The surface this nanobody covers on the thioredoxin domain of Xenopus laevis DnaJ homolog subfamily C member 10 is built around a β-strand, with helices and loops on its flanks. The strand offers backbone hydrogen bonds, while its surroundings offer both nonpolar and polar side chains.

Target sequence: HVITLGPTNFPGKDRDTWLVDFFAPWCPPCRALLPELRIASKRLFGQIKFGTLDCTIHEGLCNMHNIRAYPTTVVFNHSNIHEYAGHNNAEEILEFIEDL

Starting nanobody: EVQLVESGGGLVQPGGSLTLSCAASGFTFSIDSMAWYRQAPGKKRELVAGINSFGRTVYMDSVKGRFTISRDNAKNSVYLQMNSLRAEDTAVYYCATMLREPSSNPRVKTYKILWGQGTLVTVSS

Computed backbone of the complex, before any changes:
């Protein structure tokens, strides 16, 4: 499951670990990433929550997290934030998460 | 050591105003986003307002038009002006920032969220 995020359900201080895809709808790499996120979310079901945040709707949240390119994948794990700067496919995303 | 210290909380009547302050030490304030969160008893901590290093702001819907976040880089401080306060604004308010940490993986940028100790705001008649 990949959850549509906004200000009211955005990850904060809860005990869950979240992977968030910051995207724009017009962005072709963003559209290509969604099936990869679904693959990764199935493999990590029950361990990590997956969400997407539309930066054309929620510009302020994206600016606060210094999102300068789309897509950008970020993991929120309690007080730690890990921005992924690798290739956007399921296997590399899973490897990034396991290395955390 | 980097620290955030909140102040300015207290008891106020509905419709009243308070100004919260967050003083930061031990880092360069101008390069990080700063935010105010709040947590009422039995509820999840929620984002109230944020401001980035360029002065761009975000507010949760229920506080838009009533609360204003601002920053003073010369004093290493961020402020939350709270007007037209309501009972539902009662909470402990926390200042937060993201600190960049070293990462051994060049494909990963790691940040630590630093929280202040919190300041209590009570809105009651």
């Amino acid at each position: 499951h990949v959850i549509t995020l906004g200000p009211t359900n955005f990850p904060g201080k809860d005990r869950d670990t979240w992977l968030v895809d910051f995207f724009a709808p017009w962005c072709p790499p963003c559209r290509a990433l969604l099936p990869e996120l679904r693959i990764a979310s199935k493999r990590l079901f029950g361990q990590i929550k997956f969400g997407t945040l539309d930066c054309t709707i929620h510009e302020g949240l994206c600016n606060m997290h210094n999102i300068r390119a789309y897509p950008t994948t970020v993991v929120f794990n309690h007080s730690n934030i890990h921005e992924y700067a690798g290739h956007n496919n399921a296997e590399e995303i899973l490897e990034f998460i396991e290395d955390l | 050591e980097v620290q955030l210290v909140e102040s300015g909380g207290g008891l106020v009547q509905p419709g009243g105003s308070l100004t919260l302050s967050c003083a930061a030490s031990g880092f360069t304030f101008s390069i990080d986003s700063m935010a105010w969160y709040r947590q009422a008893p039995g509820k999840k901590r929620e984002l109230v307002a944020g401001i980035n290093s360029f002065g761009r702001t975000v507010y949760m819907d229920s506080v838009k038009g009533r609360f204003t976040i601002s920053r003073d880089n010369a004093k290493n401080s961020v402020y939350l002006q709270m007007n037209s306060l309501r009972a539902e604004d009662t909470a402990v308010y926390y200042c937060a920032t993201m600190l960049r940490e070293p990462s051994s993986n060049p494909r990963v940028k790691t940040y630590k969220i630093l929280w202040g100790q919190g300041t209590l705001v009570t809105v009651s008649s």

Numbering runs sequentially along each chain and follows no antibody scheme. The binder's CDR3 loop pairs with the target's backbone from Ser79 to Ala85, while parts of CDR1, CDR2 and the framework gather around target Met64. The structures and the direction of every change in binding come from computation, with no measurement to confirm them.

All substitutions are in the binder, and each variant is compared with the best design so far, called the reference.

## F54T

Phe54 in CDR2 only grazes target Arg68. What happens when a small, polar threonine replaces it?

Prediction: The variant is less likely to bind, by the model, and is set aside. It has no reliable bound structure, and the ring's faint contact does not explain the loss.

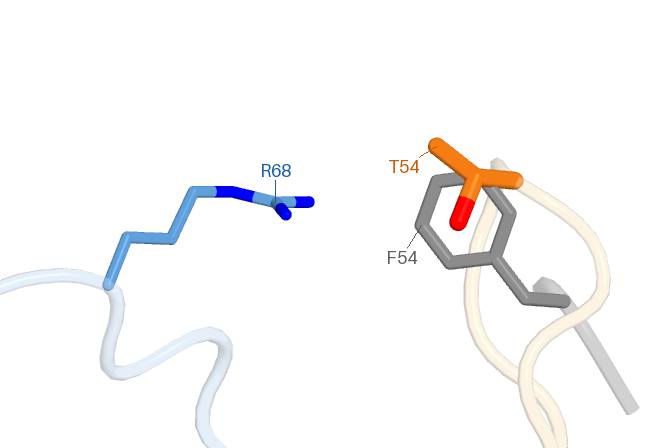
F54T beside target Arg68, with the old side chain in gray, the new one in orange and the target in blue. The close-ups each come from a single predicted structure, whose polar contacts are dashed; some don't hold up in repeat predictions, and the text doesn't count them.

## M98L

Met98 in CDR3 rests against target His65 and Ile81. Can leucine do the same job?

Prediction: The substitution is disfavored by the calculation, so methionine stays. The binder cannot be placed with confidence, perhaps because branched leucine adapts less readily to this spot in the starting design.

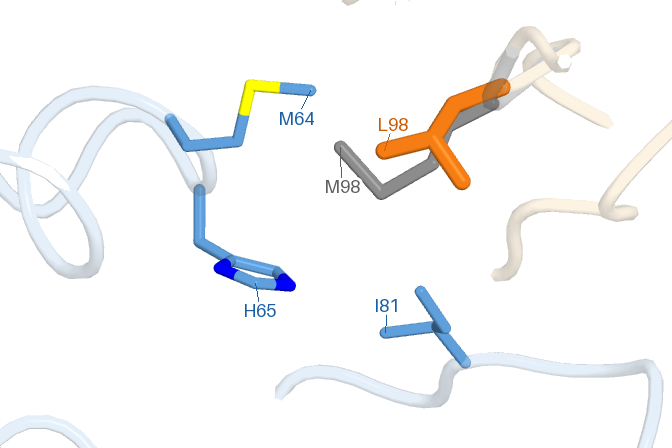
M98L with target Met64, His65 and Ile81.

## Y111M

Tyr111 in CDR3 pairs its backbone with target Ile81 and also lies against that residue. How does methionine compare?

Prediction: Predicted affinity decreases, and tyrosine is kept. No dependable binding geometry emerges. A flexible chain may be a poor substitute for a flat, rigid ring.

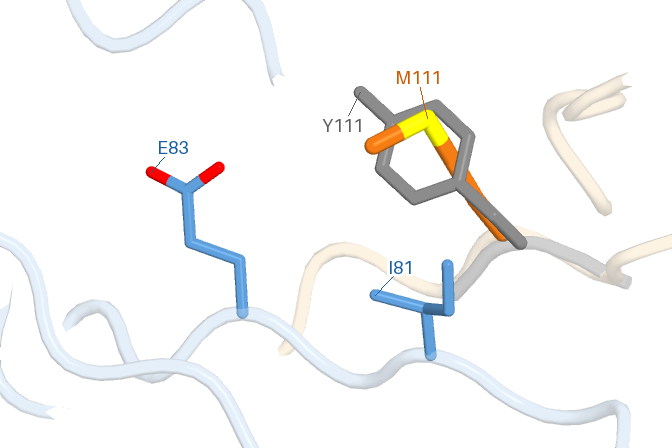
Y111M with target Ile81 and Glu83.

## K112Y and I113Y

In CDR3, Lys112 brushes target Ser79 and Asn80, while Ile113 pairs with the Ser79 backbone and leans on Ser79 and Ile81. What if both become tyrosine?

Prediction: The pair is predicted to be neutral, and the reference stands. Tyr113 keeps the backbone pairing and Ile81 contact and hydrogen-bonds to target His65. Elsewhere, binder Asp32 gains a salt bridge to target Arg68, while binder Ser33 loses its hydrogen bond to target Met64. Gains and losses may cancel.

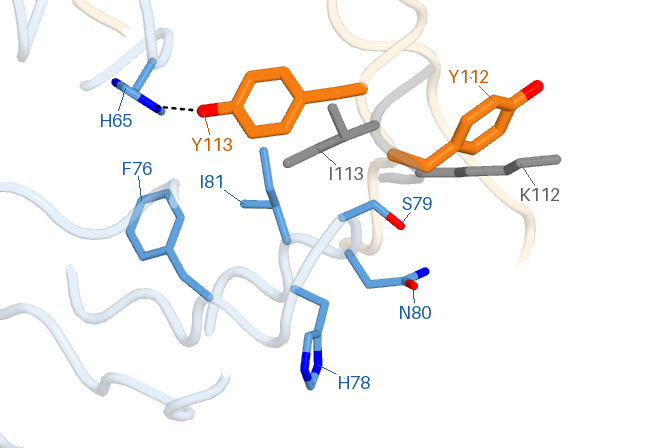
K112Y and I113Y with target residues including His65, Ser79, Asn80 and Ile81.

## T110S

Thr110 in CDR3 sits against target His82 and hydrogen-bonds to it. What does serine, one methyl group smaller, do here?

Prediction: T110S is predicted to be beneficial and becomes the reference. Ser110 keeps the hydrogen bond without the close packing. This suggests that the hydroxyl is the useful part and that the methyl fits awkwardly.

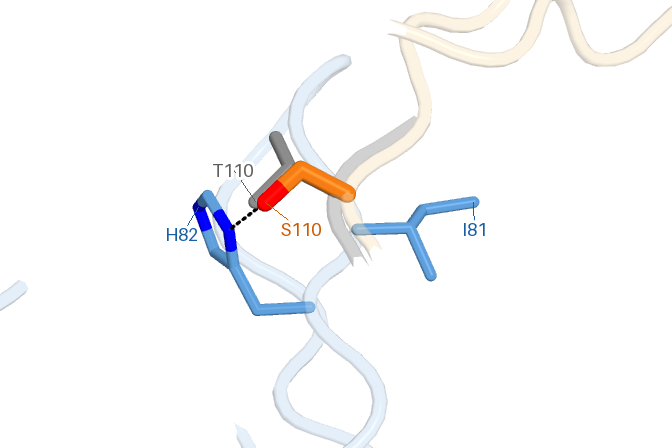
T110S with target Ile81 and His82.

## G50L

Gly50 in CDR2 lies just within reach of target Met64. How does a leucine side chain fare there?

Prediction: The variant is expected to be a far weaker binder and is dropped. No convincing complex forms in the model, probably because leucine takes up space that the target's helix needs.

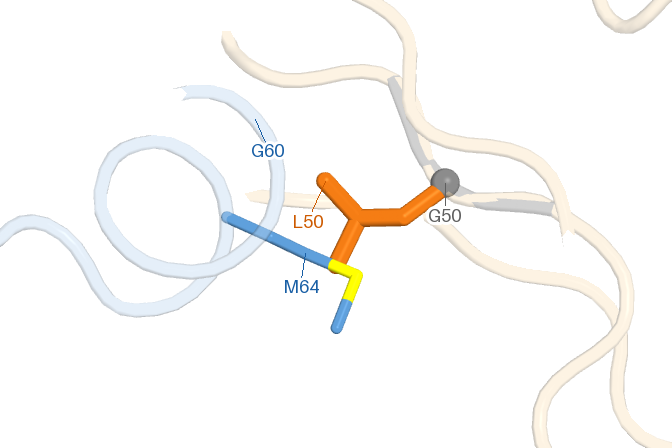
G50L, laid onto the earlier design's pose, with target Gly60 and Met64.

## R56Y and M98L

In the current reference, Arg56 in CDR2 skims target Asn63, and binder Met98 contacts target His65 and Ile81. What follows from tyrosine at 56 and leucine at 98?

Prediction: The combination is predicted to be deleterious and is not kept. Tyr56 remains peripheral, while Leu98 loses His65 and scarcely reaches Ile81. That lost packing is a plausible cause, though R56Y may contribute.

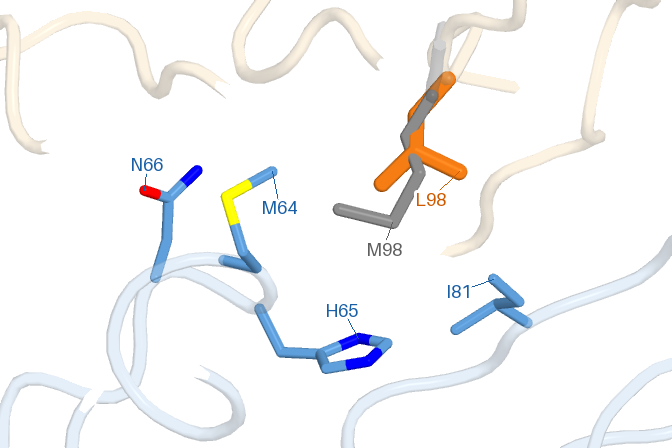
M98L with target Met64, His65, Asn66 and Ile81.

## M98L and I113Q

Binder Met98 and Ile113 share target Ile81 and also touch target His65 and Ser79, respectively. How do leucine at 98 and glutamine at 113 behave together?

Prediction: Predicted affinity is about unchanged, leaving the reference in place. Leu98 lies against His65, Gln113 retains just its backbone bond to Ser79, and binder Lys112 gains a hydrogen bond to that serine. The new bond might offset the lost packing.

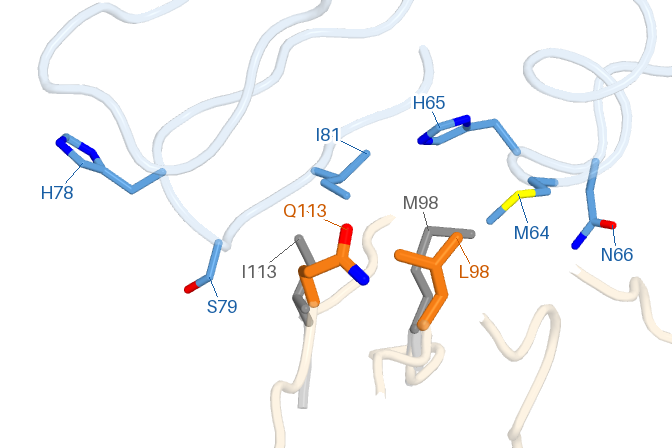
M98L and I113Q with target residues including His65, Ser79 and Ile81.

## Y111N

Tyr111 engages target Ile81 through both backbone pairing and packing. Can the small, polar asparagine take its place?

Prediction: The calculation strongly disfavors this variant and finds no trustworthy placement for it, so tyrosine remains. Asparagine has the same backbone groups to offer, which points to the missing ring as the likely problem.

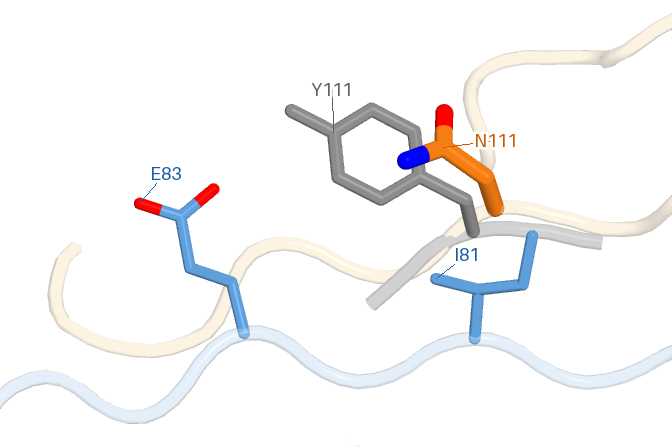
Y111N with target Ile81 and Glu83.

## K112Y

Lys112 makes only glancing contact with target Ser79 and Asn80. What does tyrosine do here on its own?

Prediction: The substitution is predicted to be neutral and is not carried forward. Tyr112 settles against Ser79, while binder Ile113 trades its packing there for an added backbone hydrogen bond. Binder Tyr111 also gains a hydrogen bond to target Asn66. The contacts seem to rearrange without net benefit.

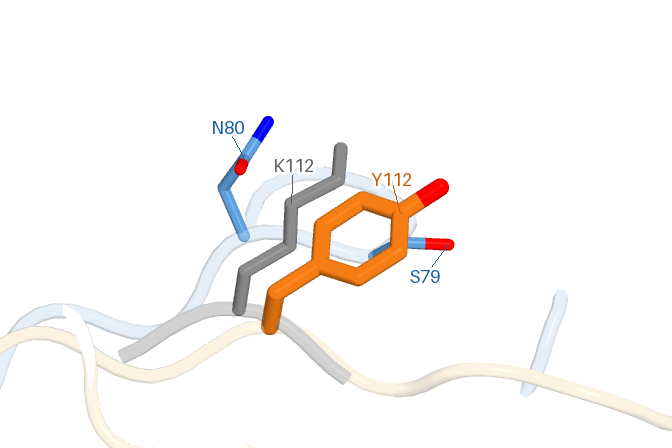
K112Y with target Ser79 and Asn80.

## V108L

Val108 in CDR3 nestles against Phe96 on a target helix. What is the effect of leucine, one carbon larger?

Prediction: Predicted affinity decreases sharply, and valine stays. The model cannot settle on a bound arrangement. Both side chains are nonpolar, so shape is the likely issue: leucine may crowd Phe96, and valine's β-branching generally suits a strand better.

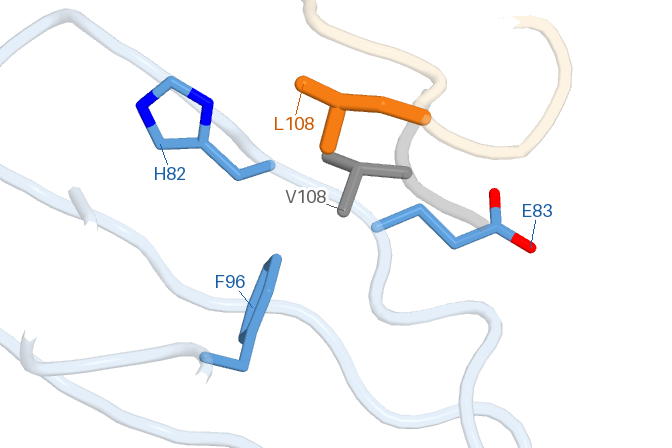
V108L with target His82, Glu83 and Phe96.

## Y111F

Tyr111 lies along target Ile81. Does it matter if phenylalanine replaces it, removing only the hydroxyl?

Prediction: The variant is about as likely to bind, by the model, and the reference is unchanged. Phe111 preserves both the backbone pairing and the packing, and binder Phe54 gains closer contact with target Arg68. The aromatic ring appears to matter more than its hydroxyl.

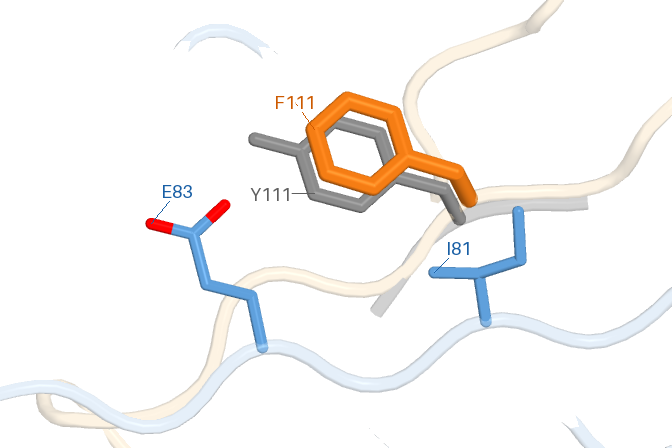
Y111F with target Ile81 and Glu83.

## D32N and V58Y

Asp32 in CDR1 has no lasting contact with the target, while Val58 in CDR2 covers target Gly60 and Met64. What happens with asparagine at 32 and tyrosine at 58?

Prediction: This variant is expected to be a stronger binder, and both substitutions join the reference. Tyr58 lies against target Gly60 and Leu61, while Asn32 still has no regular partner. The broad ring may cover the helix better, but removing a negative charge could also help, and neither change is tested alone.

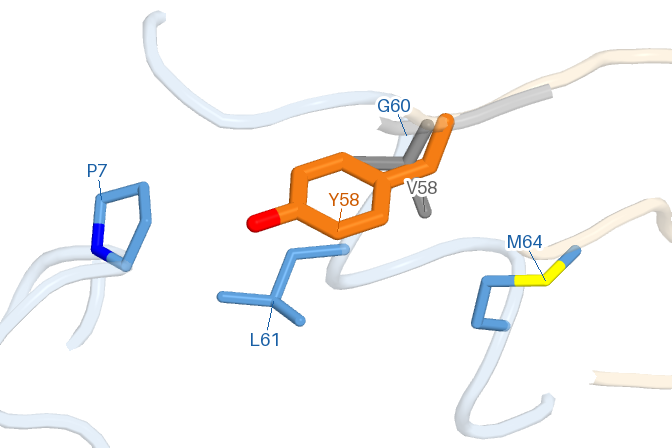
V58Y with target Pro7, Gly60, Leu61 and Met64.

## S53T and Y111N

Ser53 in CDR2 has no consistent target partner, whereas binder Tyr111 pairs with and rests on target Ile81. How does the updated reference respond to threonine at 53 and asparagine at 111?

Prediction: The pair is disfavored by the calculation and is discarded. Asn111 keeps the backbone bond but loses the packing, the likeliest cause given the earlier Y111N result. Binder Lys112 also closes in on target Ser79, and binder Arg45 approaches the like-charged target Lys13.

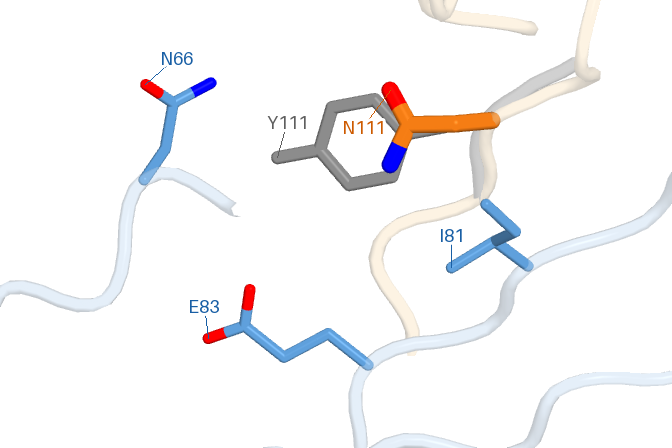
Y111N with target Asn66, Ile81 and Glu83.

## S53H

Ser53 does not steadily touch the target. Does the larger histidine make a difference?

Prediction: The effect is predicted to be neutral, so serine remains. His53 just reaches target Arg68, and binder Arg45 again sits near target Lys13. The new contact is probably too light to count for much.

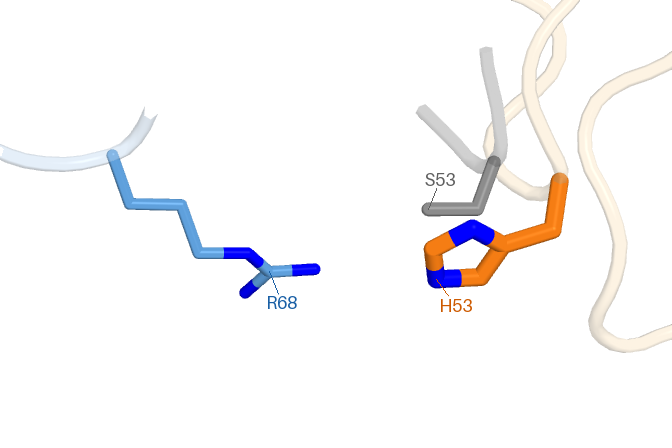
S53H with target Arg68.

## K112R and I113L

Lys112 sits at the fringe of target Ser79 and Asn80, and binder Ile113 contacts target Ser79 and Ile81. What comes of exchanging them for their chemical relatives, arginine and leucine?

Prediction: The calculation has no clear preference, and the reference holds. Arg112 grazes Ser79, while Leu113 keeps its backbone bond and packing there but loses Ile81. Binder Arg45 is again close to target Lys13. Preserving the backbone pairing may be enough at this end of the strand.

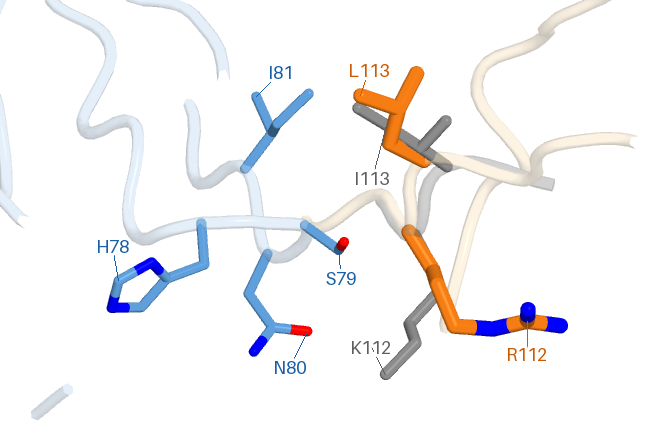
K112R and I113L with target His78, Ser79, Asn80 and Ile81.

## Y111V

Tyr111 runs beside target Ile81 in the paired strands. Can valine, nonpolar and common in strands, fill that role?

Prediction: By the model, the variant is far less likely to bind, and it is rejected. Its position on the target is unresolved. Together with the methionine result, this suggests that nonpolar character cannot replace an aromatic ring here.

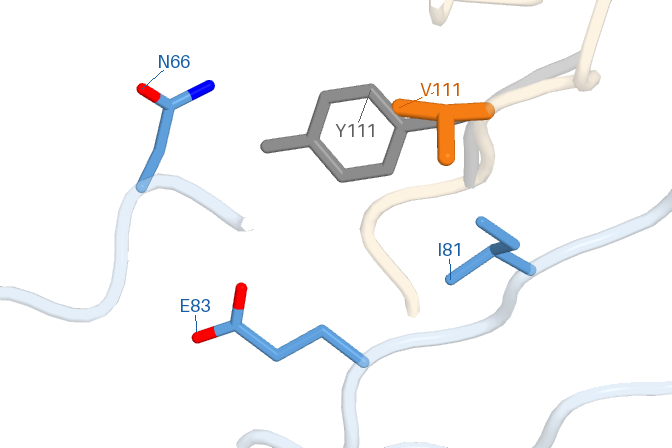
Y111V with target Asn66, Ile81 and Glu83.

## I113T

Ile113 bonds to the backbone of target Ser79 and touches both Ser79 and Ile81. How does the shorter, more polar threonine perform?

Prediction: Predicted affinity stays roughly level, and isoleucine is retained. Thr113 keeps the Ser79 interactions and gives up Ile81, another sign that reaching Ile81 from this position is optional.

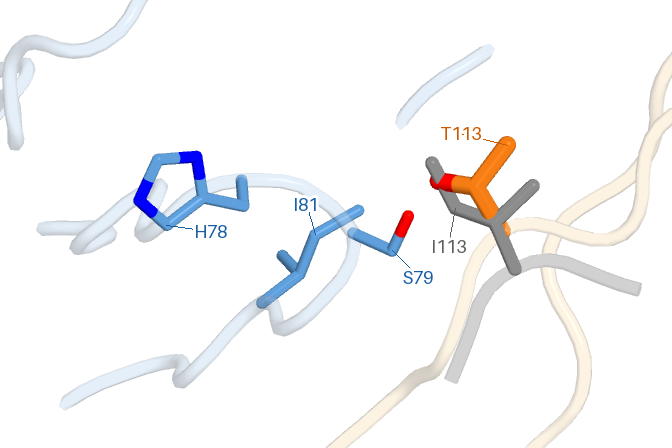
I113T with target His78, Ser79 and Ile81.

## F54E

In the current reference, Phe54 has no persistent target contact. What happens when it becomes a negatively charged glutamate?

Prediction: Predicted affinity increases, and F54E joins the reference. Glu54 has no steady partner either, so contacts do not explain the gain. Longer-range attraction to target Arg68 is one possibility that uncharged threonine would lack, although F54T is tested in a different background.

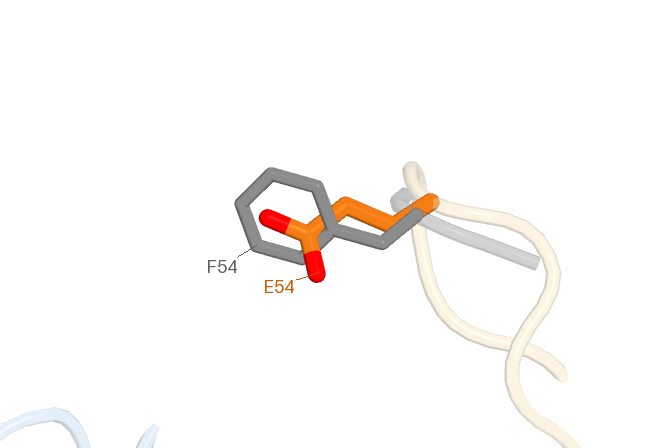
F54E, with no target residue close enough to be drawn.

## The best design

The best design carries D32N, F54E, V58Y and T110S. It is expected to be a much stronger binder than the starting nanobody, and its interface is predicted with moderate confidence.

Final sequence: EVQLVESGGGLVQPGGSLTLSCAASGFTFSINSMAWYRQAPGKKRELVAGINSEGRTYYMDSVKGRFTISRDNAKNSVYLQMNSLRAEDTAVYYCATMLREPSSNPRVKSYKILWGQGTLVTVSS

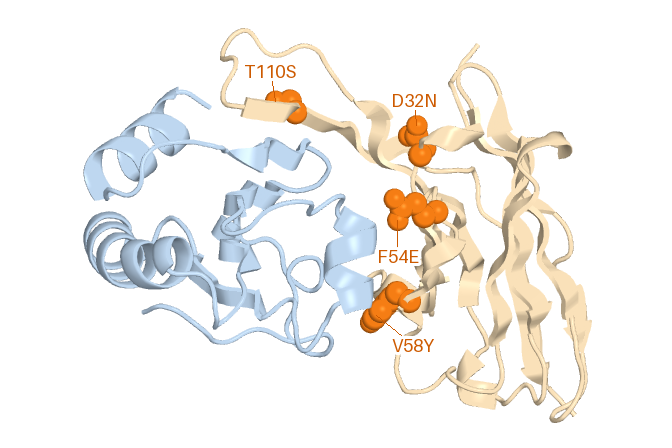
The whole final complex, with the target in pale blue, the binder in pale orange and the side chains that differ from the start as orange spheres.

## What this target wants from a binder

The predictions favor a CDR3 that runs alongside the target's strand, with binder positions 107, 109, 111 and 113 pairing with the backbone of target Ala85, Glu83, Ile81 and Ser79. Along it, they prefer an aromatic ring at 111 against target Ile81, a compact valine at 108 against target Phe96, and a small serine at 110 that hydrogen-bonds to target His82. Methionine is the safer choice at 98, where it spans target His65 and Ile81. Binder positions 112 and 113 tolerate a range of side chains.

At the helix carrying target Gly60 and Met64, the favored binder has Leu47 against the methionine, glycine at 50 and Tyr58 over Gly60, with that tyrosine supported only in combination with Asn32. Binder Lys44 also reaches target Lys13 and Asp14, and glutamate is preferred at 54 despite making no steady contact.

The changes to avoid, by these predictions, are added bulk at binder positions 50 and 108 and loss of the aromatic ring at 111.